Mutating a nanobody against a bacterial ACT domain-containing protein

Target, the ACT domain-containing protein: MHAFHIHYRNTQGTLMRILTAVSRRGLEIHYLRALSSGSEHRADILLEVNPKQIGQLCRDWHAIVDVTDVRVGSPTPEMLGAAAGFGGPHPPASAGASGRSATAAMA

Starting nanobody, numbered sequentially along its chain: QVQLVESGGGLVQAGGSLRLSCAASGIILSEAIVAWYRQDPGKQRALVARILDDGGTVYDDSVKGRFTISRDNAKNTVHLQMNSLKPEDTAVYYCNAYDIESSESYWGQGTQVTVSS

Predicted starting complex, target first:
Amino acid sequence: MHAFHIHYRNTQGTLMRILTAVSRRGLEIHYLRALSSGSEHRADILLEVNPKQIGQLCRDWHAIVDVTDVRVGSPTPEMLGAAAGFGGPHPPASAGASGRSATAAMA
Amino acid sequence: QVQLVESGGGLVQAGGSLRLSCAASGIILSEAIVAWYRQDPGKQRALVARILDDGGTVYDDSVKGRFTISRDNAKNTVHLQMNSLKPEDTAVYYCNAYDIESSESYWGQGTQVTVSS
Repeated sequence: MHAFHIHYRNTQGTLMRILTAVSRRGLEIHYLRALSSGSEHRADILLEVNPKQIGQLCRDWHAIVDVTDVRVGSPTPEMLGAAAGFGGPHPPASAGASGRSATAAMA
Repeated sequence: QVQLVESGGGLVQAGGSLRLSCAASGIILSEAIVAWYRQDPGKQRALVARILDDGGTVYDDSVKGRFTISRDNAKNTVHLQMNSLKPEDTAVYYCNAYDIESSESYWGQGTQVTVSS
């Protein structure tokens, strides 16, 4: 699992072009977050990829004129927690993100 | 140790031309994604032109048809040919190299371009 942090300037369709590079390669998105502050934008994406695929994605994203930076790193606890909590066939039955923790507290 | 050194900036009359050069050591530019950015006072750096490791190029709309990015692999150097210069092109120009394998970015110290009307 690798976390990708893609910084970009907002023009029409830039986020969709970022995501199209992932989907065109048939990759499963395990976590996605899009954030903005003023004119600055960041997409955070969790993917299961090998070093060759990392290089290919970095090239694809840099072909987008409004992409300004691509960072590759380890997944955050938030990303891993969200991906693991979603992995069931339907929403976790427990309340909140730590439903099993809530059950343990009642025990 | 990666170093990027820009050269070729200066003062030029509107309609004139300049050729910027970015010479690198510690990184092979033919295997990197290399770009020229500009910075206006009080603003963030903005992409001007980029050349991918496969030779593909990307240009900001404001410079298409006037600027050309190219790579000289024998000299480990990337160039920005700047033609039909306008006063609006006045800025500090920075070379940027992105190492695909390490996902690390390196910057030069910049070169001033000033276009007088």

Every structure and effect on binding here is a computed estimate, and none has been measured.

1. Problem: The parent, meaning the best design so far, is the starting nanobody. This mutant has valine in place of Ile33 (CDR1), which rests against target Arg59 and His62, and asparagine in place of Val58 (CDR2), which contacts target Ala63 and Val65. Is it a predicted improvement or regression? Solution: A large regression, so the parent stays. No reliable bound structure emerges, and the contacts do not explain why.

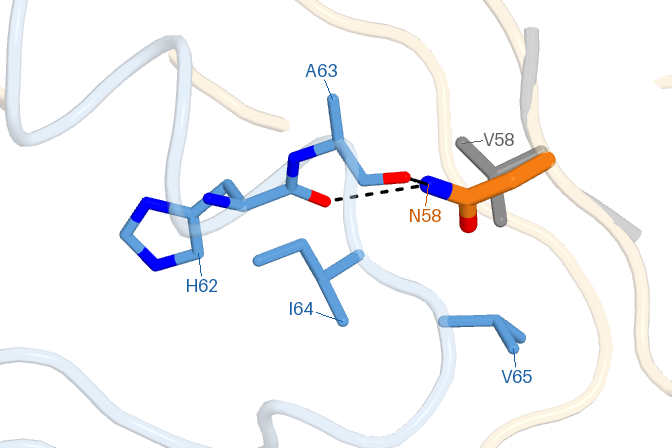
Asparagine in place of Val58 near target His62, Ala63, Ile64 and Val65, with the old side chain gray, the new one orange and target residues blue. Each close-up shows one of several predicted models, with close polar atoms joined by dashes; a bond that most other predictions lack is treated as absent in the text.

2. Problem: In CDR3, put threonine in place of Tyr98 and leucine in place of Ser103. Tyr98 lies against target Cys58, His62 and Val70 and hydrogen-bonds to the Val70 backbone; Ser103 touches target Val72. Categorise the pair's predicted effect: affinity-enhancing, affinity-reducing or affinity-neutral. Solution: Strongly affinity-reducing, and both mutations are dropped. The placement becomes uncertain. Threonine may be too short to reach between the target's helix and strand, or leucine too bulky for position 103.

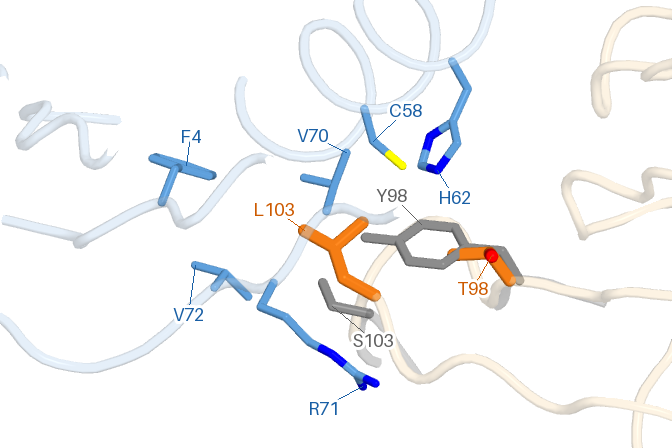
Threonine in place of Tyr98 and leucine in place of Ser103, near target Cys58, His62, Val70 and Val72.

3. Problem: Arg50 in CDR2 leans on target His62 and hydrogen-bonds to the backbone of target His62, Ile64 and Val67. Does asparagine in place of Arg50, with methionine in place of Tyr98, reduce predicted binding? Solution: Yes, greatly, and the parent stands. No convincing complex forms. Arginine can donate hydrogen bonds to the carbonyls exposed where a helix ends, and asparagine probably cannot reach them, though methionine may share the blame.

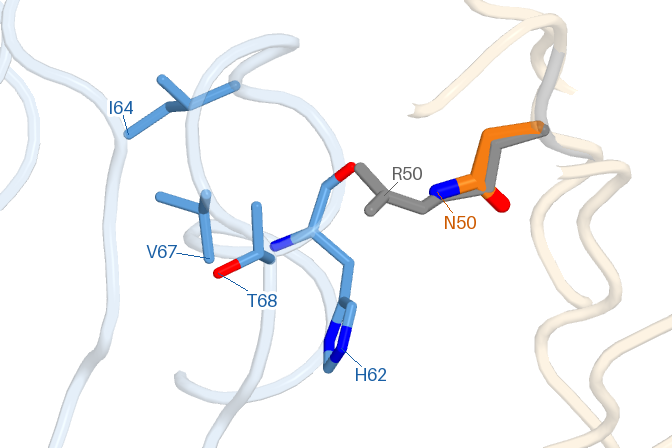
Asparagine in place of Arg50, laid onto the parent's pose beside target His62, Ile64, Val67 and Thr68.

4. Problem: Take phenylalanine in place of Tyr59, a CDR2 residue that grazes target Val65, and lysine in place of Ser103, next to target Val72. In which direction is binding predicted to move? Solution: Sharply downward, so neither is kept. The binding mode is unresolved. A long, charged lysine may suit the hydrophobic valine poorly, but the loss of tyrosine's hydroxyl could also matter.

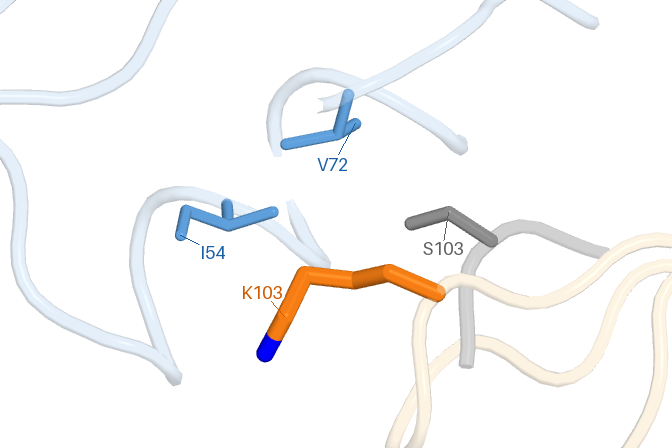
Lysine in place of Ser103, near target Ile54 and Val72.

5. Problem: This mutant has histidine in place of Asp53, the CDR2 residue salt-bridged to target Arg59, and proline in place of Ser103, beside target Val72. Should modelled binding improve or regress? Solution: It regresses, and the parent remains. There is no dependable pose to inspect. Histidine removes a negative charge facing the arginine, and proline may constrain CDR3 unfavorably.

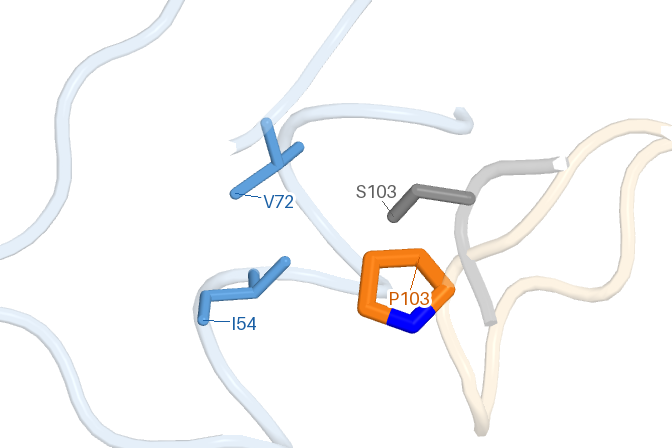
Proline in place of Ser103, near target Ile54 and Val72.

6. Problem: Consider aspartate in place of Arg50, which grips the target backbone around His62, and serine in place of Ile100, which sits in CDR3 against target Gly55 and Arg59. Is the pair predicted to enhance affinity, reduce it or be neutral? Solution: It reduces affinity greatly and is discarded. The nanobody finds no settled position. Aspartate would likely repel the backbone carbonyls, while serine offers little hydrophobic surface to the helix.

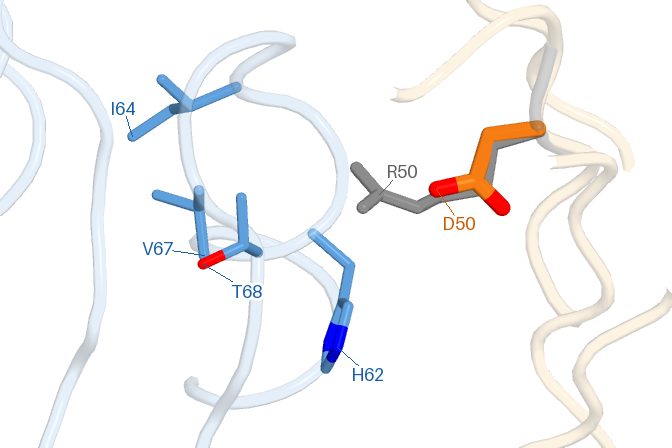
Aspartate in place of Arg50, laid onto the parent's pose beside target His62, Ile64, Val67 and Thr68.

7. Problem: Combine asparagine in place of Val58, which touches target Ala63 and Val65, with phenylalanine in place of Tyr98, whose hydroxyl can bond to the target backbone at Val70. Does predicted binding fall? Solution: No, it rises, and this mutant becomes the parent. The pose shifts: Asn58 hydrogen-bonds to the backbone of target Val65, and Phe98 settles on target Gly55 and Cys58. Binder Asp54 gains a salt bridge to target Arg59, binder Gln44 switches from target Glu40 to Arg71, and binder Leu47 from target Val65 to Thr68. Binder Ser103 leaves target Val72. Losing the hydroxyl may free the nanobody to reseat. Asn58 also appeared in mutant 1, so its effect seems to depend on context.

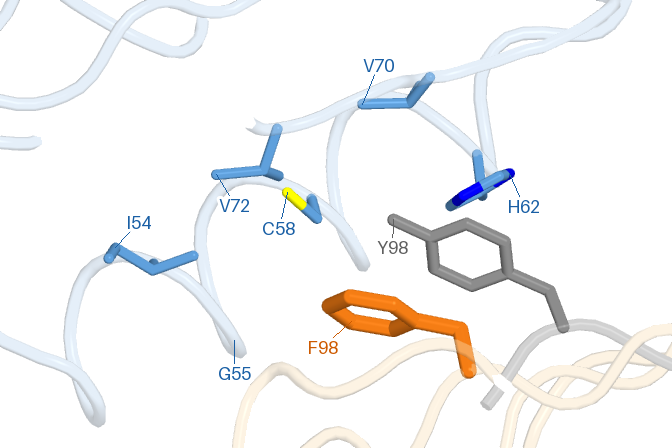
Phenylalanine in place of Tyr98, near target Gly55, Cys58, His62 and Val70.

8. Problem: The new parent receives asparagine in place of Arg50, still bonded to the backbone of target His62, Ile64 and Val67, and arginine in place of Glu101, a CDR3 residue that brushes target Pro51. Which way does predicted binding go? Solution: Far downward, and both are rejected. No trustworthy complex results. The mutation shared with mutant 3 points toward the loss of Arg50, although the charge reversal at 101 could contribute.

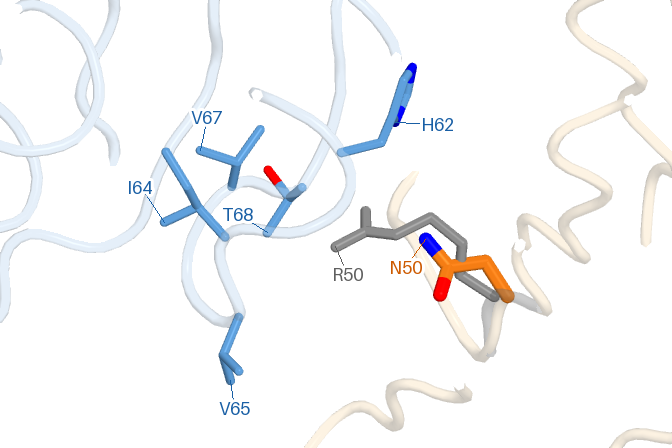
Asparagine in place of Arg50, laid onto the parent's pose beside target His62, Ile64, Val65 and Val67.

9. Problem: Try leucine in place of Arg50, at the end of the target's helix, and glutamine in place of Asp53, which pairs with target Arg59. Is this a predicted improvement or regression? Solution: A large regression, leaving the parent unchanged. The docking is uncertain. Leucine's side chain cannot hydrogen-bond and glutamine is uncharged, so both polar attachments are probably weakened.

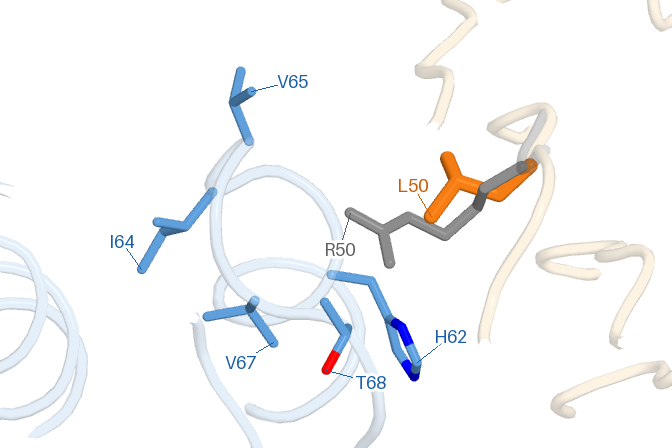
Leucine in place of Arg50, laid onto the parent's pose beside target His62, Ile64, Val65 and Val67.

10. Problem: Asp53 pairs with target Arg59, and Ile100 covers target Gly55 and Arg59. How would you categorise the predicted effect of asparagine in place of Asp53 with alanine in place of Ile100? Solution: Strongly affinity-reducing, so neither carries forward. No clear pose survives. Asparagine keeps aspartate's shape without its charge, and alanine removes most of the side chain, plausibly loosening the hold on target Arg59 from both sides.

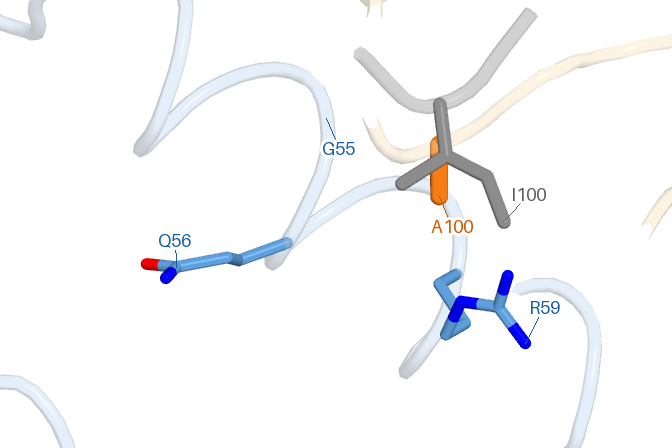
Alanine in place of Ile100, near target Gly55, Gln56 and Arg59.

11. Problem: This mutant has leucine in place of Arg50, the partner of the target backbone near His62, and tryptophan in place of Phe98, which lies on target Gly55 and Cys58. Is binding expected to weaken? Solution: Yes, greatly, and the parent holds. The complex is again ill defined. Tryptophan may crowd the helix, but losing Arg50 could suffice, so this says little about tryptophan itself.

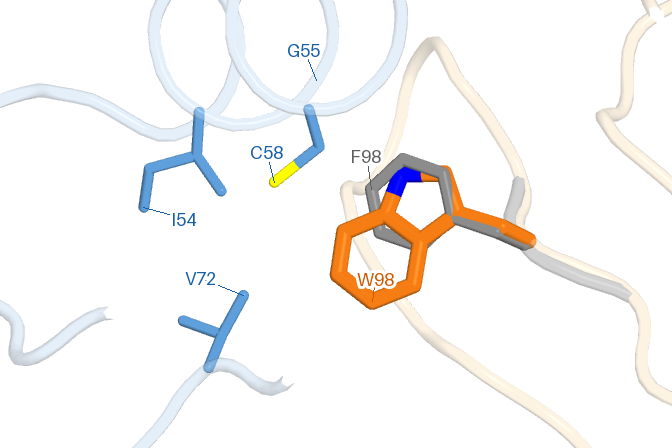
Tryptophan in place of Phe98, laid onto the parent's pose beside target Ile54, Gly55, Cys58 and Val72.

12. Problem: In CDR3, put valine in place of Ile100, which touches target Gly55 and Arg59, and arginine in place of Ser102, which has no lasting target contact. Where does this push predicted binding? Solution: Steeply downward, and both are dropped. Val100 touches only target Gly55, and Arg102 finds no steady partner. Binder Tyr37 gains contact with target Thr68, but binder Gln44 and Asn58 lose their hydrogen bonds. Isoleucine's extra reach may matter, or the added positive charge may be unwelcome near target Arg59.

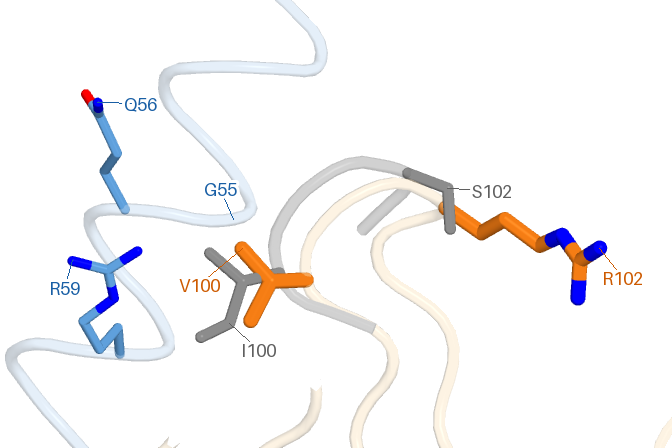
Valine in place of Ile100 and arginine in place of Ser102, with target Gly55, Gln56 and Arg59.

13. Problem: Take lysine in place of Arg50, which bonds to the backbone of target His62, Ile64 and Val67, and methionine in place of Phe98, on target Gly55 and Cys58. Does the prediction show improvement or regression? Solution: Regression, so the parent stays. Met98 keeps the same neighbors, while Lys50 bonds to target His62 and Val67 but misses Ile64. Lysine's single amino group probably cannot span the site as arginine's broad guanidinium does, though flexible methionine may also cost something.

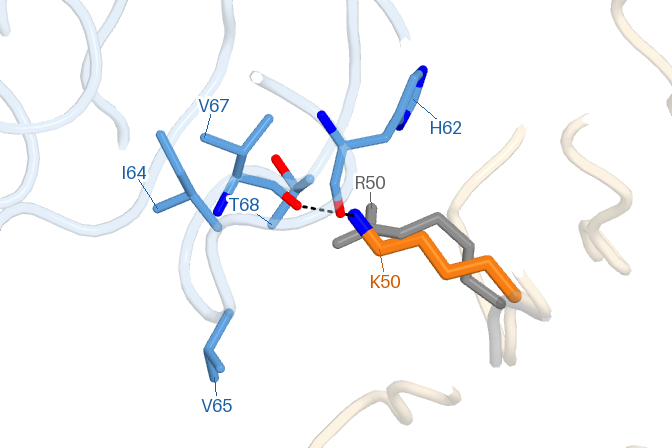
Lysine in place of Arg50, near target His62, Ile64, Val65 and Val67.

14. Problem: Use glutamate in place of Asp54, the CDR2 residue salt-bridged to target Arg59, and tyrosine in place of Phe98, against target Gly55 and Cys58. Is the computed effect affinity-enhancing, affinity-reducing or neutral? Solution: Strongly affinity-reducing, and neither is retained. Glu54 only skims target Arg59, and Tyr98 moves onto target His62. The pose shifts, with binder Gln44 back at target Glu40 and binder Leu47 back at target Val65, and Asn58 loses its backbone bond. This suggests that tyrosine favors the starting arrangement, although glutamate's extra length may contribute.

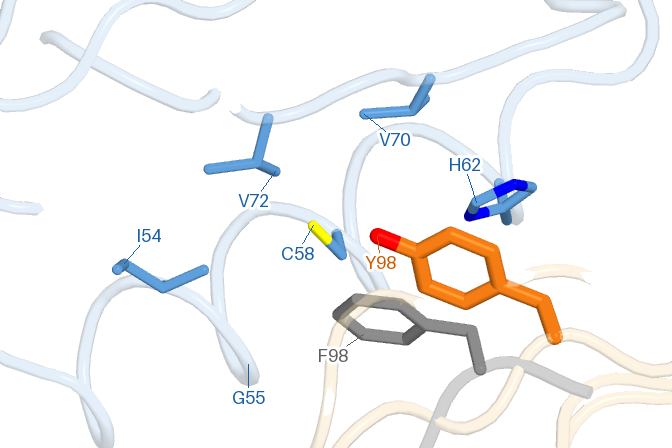
Tyrosine in place of Phe98, near target Gly55, Cys58, His62 and Val70.

15. Problem: This mutant has arginine in place of Ser30, a CDR1 residue without steady target contact, and valine in place of Asn58, which bonds to the backbone of target Val65. Does it reduce modelled binding? Solution: Yes, and the parent is kept. Arg30 stays unengaged, and Val58 touches target Ala63 and Val65 without that hydrogen bond. Binder Ser103 regains target Val72, but the links from binder Gln44, Arg50 and Asp54 to target Arg71, Ile64 and Arg59, respectively, disappear. Asn58 probably helps hold the parent's alignment.

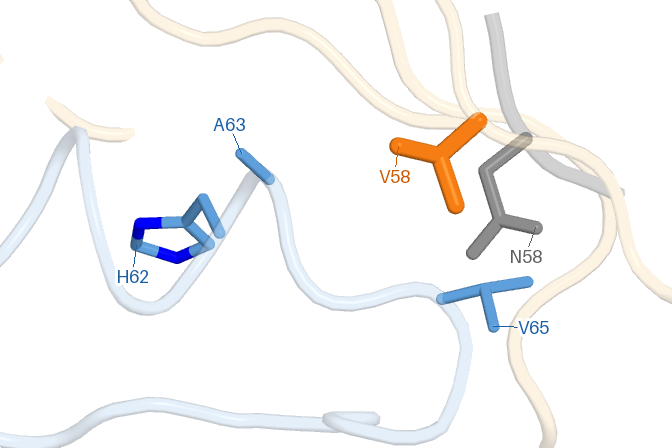
Valine in place of Asn58, near target His62, Ala63 and Val65.

16. Problem: Put glutamine in place of Asp54, which pairs with target Arg59, and tyrosine in place of Glu101, which lightly touches target Pro51. In which direction does predicted binding move? Solution: Downward, so both are set aside. Gln54 touches target Arg59 without a salt bridge, and Tyr101 makes no stable contact. The pose shifts, moving Asn58's backbone bond from target Val65 to His62 and taking binder Gln44 and Leu47 off their partners. Removing negative charge near the arginine is a plausible cause.

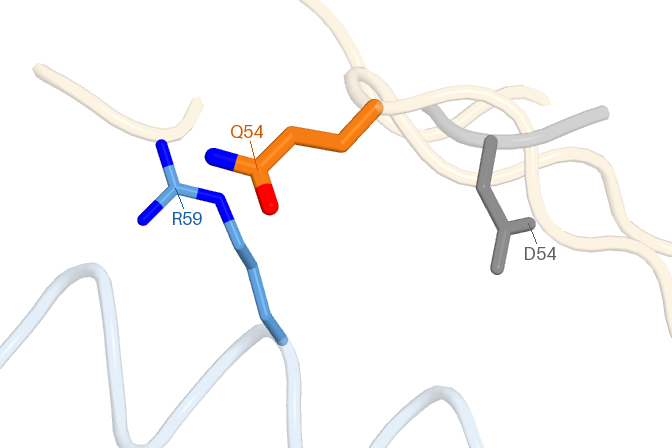
Glutamine in place of Asp54, beside target Arg59.

17. Problem: Combine valine in place of Ile33, against target Arg59 and His62, with alanine in place of Ser103, which in this parent touches target Ile54. Is this a predicted improvement or regression? Solution: An improvement, and it becomes the parent. Both residues keep their partners, while binder Gln44 loses its bond to target Arg71. Small, nonpolar alanine may suit the isoleucine better than serine does, but the contacts do not explain the gain. Both mutations from mutant 1 are now present, so neither is harmful in every background.

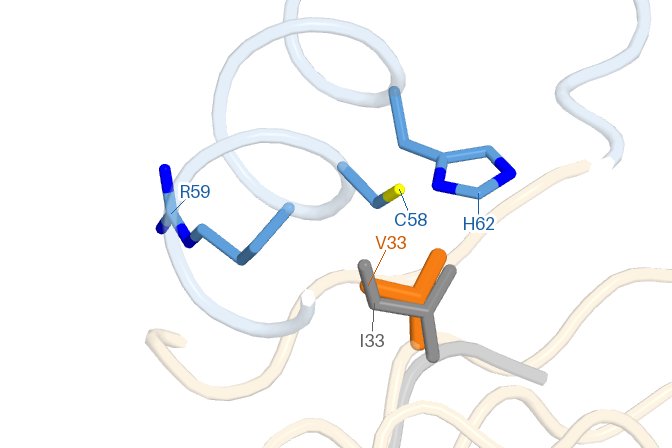
Valine in place of Ile33, near target Cys58, Arg59 and His62.

18. Problem: In CDR3, take leucine in place of Phe98, now touching target Gly55, Cys58 and His62, and tyrosine in place of Ser105, which has no regular target contact. Categorise the predicted effect on affinity. Solution: Affinity-enhancing, and both are kept. Leu98 contacts only target Cys58, while Tyr105 hydrogen-bonds to target His62. In the framework, Tyr37 gains contact with target Asp69, Arg45 forms a salt bridge to it, and Gln44 regains target Arg71. The smaller leucine may make room for tyrosine to reach the histidine, though neither mutation is tested alone.

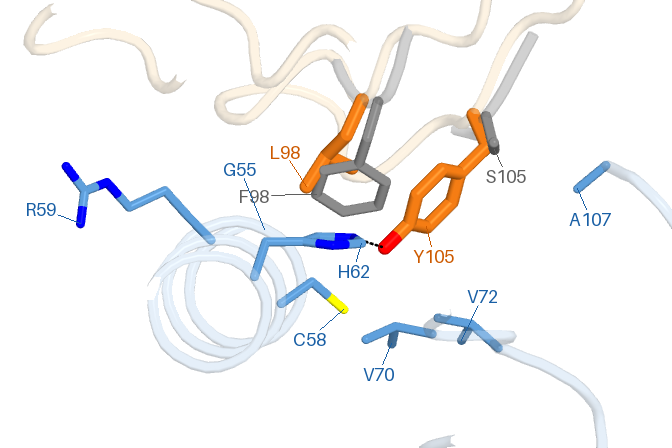
Leucine in place of Phe98 and tyrosine in place of Ser105, near target Gly55, Cys58, Arg59 and His62.

Mutant 18 is the best design overall, with a confidently modelled interface and far better predicted binding than the start. It carries Val33, Asn58, Leu98, Ala103 and Tyr105.

Final nanobody: QVQLVESGGGLVQAGGSLRLSCAASGIILSEAVVAWYRQDPGKQRALVARILDDGGTNYDDSVKGRFTISRDNAKNTVHLQMNSLKPEDTAVYYCNALDIESAEYYWGQGTQVTVSS

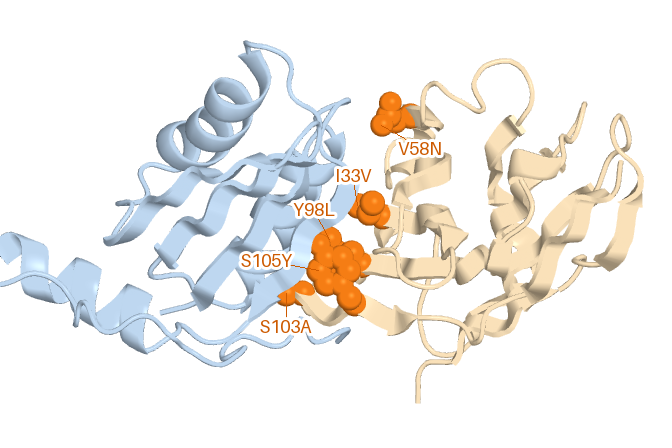
The whole final complex, with the target pale blue, the binder pale orange and side chains that differ from the start as orange spheres.

The predictions favor a binder that covers the target's helix from Ile54 to Ala63 and bonds to the backbone just beyond it. That calls for arginine at binder position 50, asparagine at 58, and aspartates at 53 and 54 facing target Arg59. Along the helix, they favor nonpolar side chains of suitable size: valine at 33, leucine at 52 and 98, isoleucine at 100 and alanine at 103, with tyrosine at 105 reaching target His62. Framework Tyr37, Gln44, Arg45 and Leu47 meet the target strand at Thr68, Asp69 and Arg71, and binder Asp60 pairs with target Arg9, though none of these is varied.

The predictions argue against replacing Arg50, neutralising Asp53, neutralising or lengthening Asp54, shortening Ile100, returning to tyrosine at 98, or putting a large residue or proline at 103. Because every mutant changes two positions, each preference is an inference that may depend on the surrounding sequence.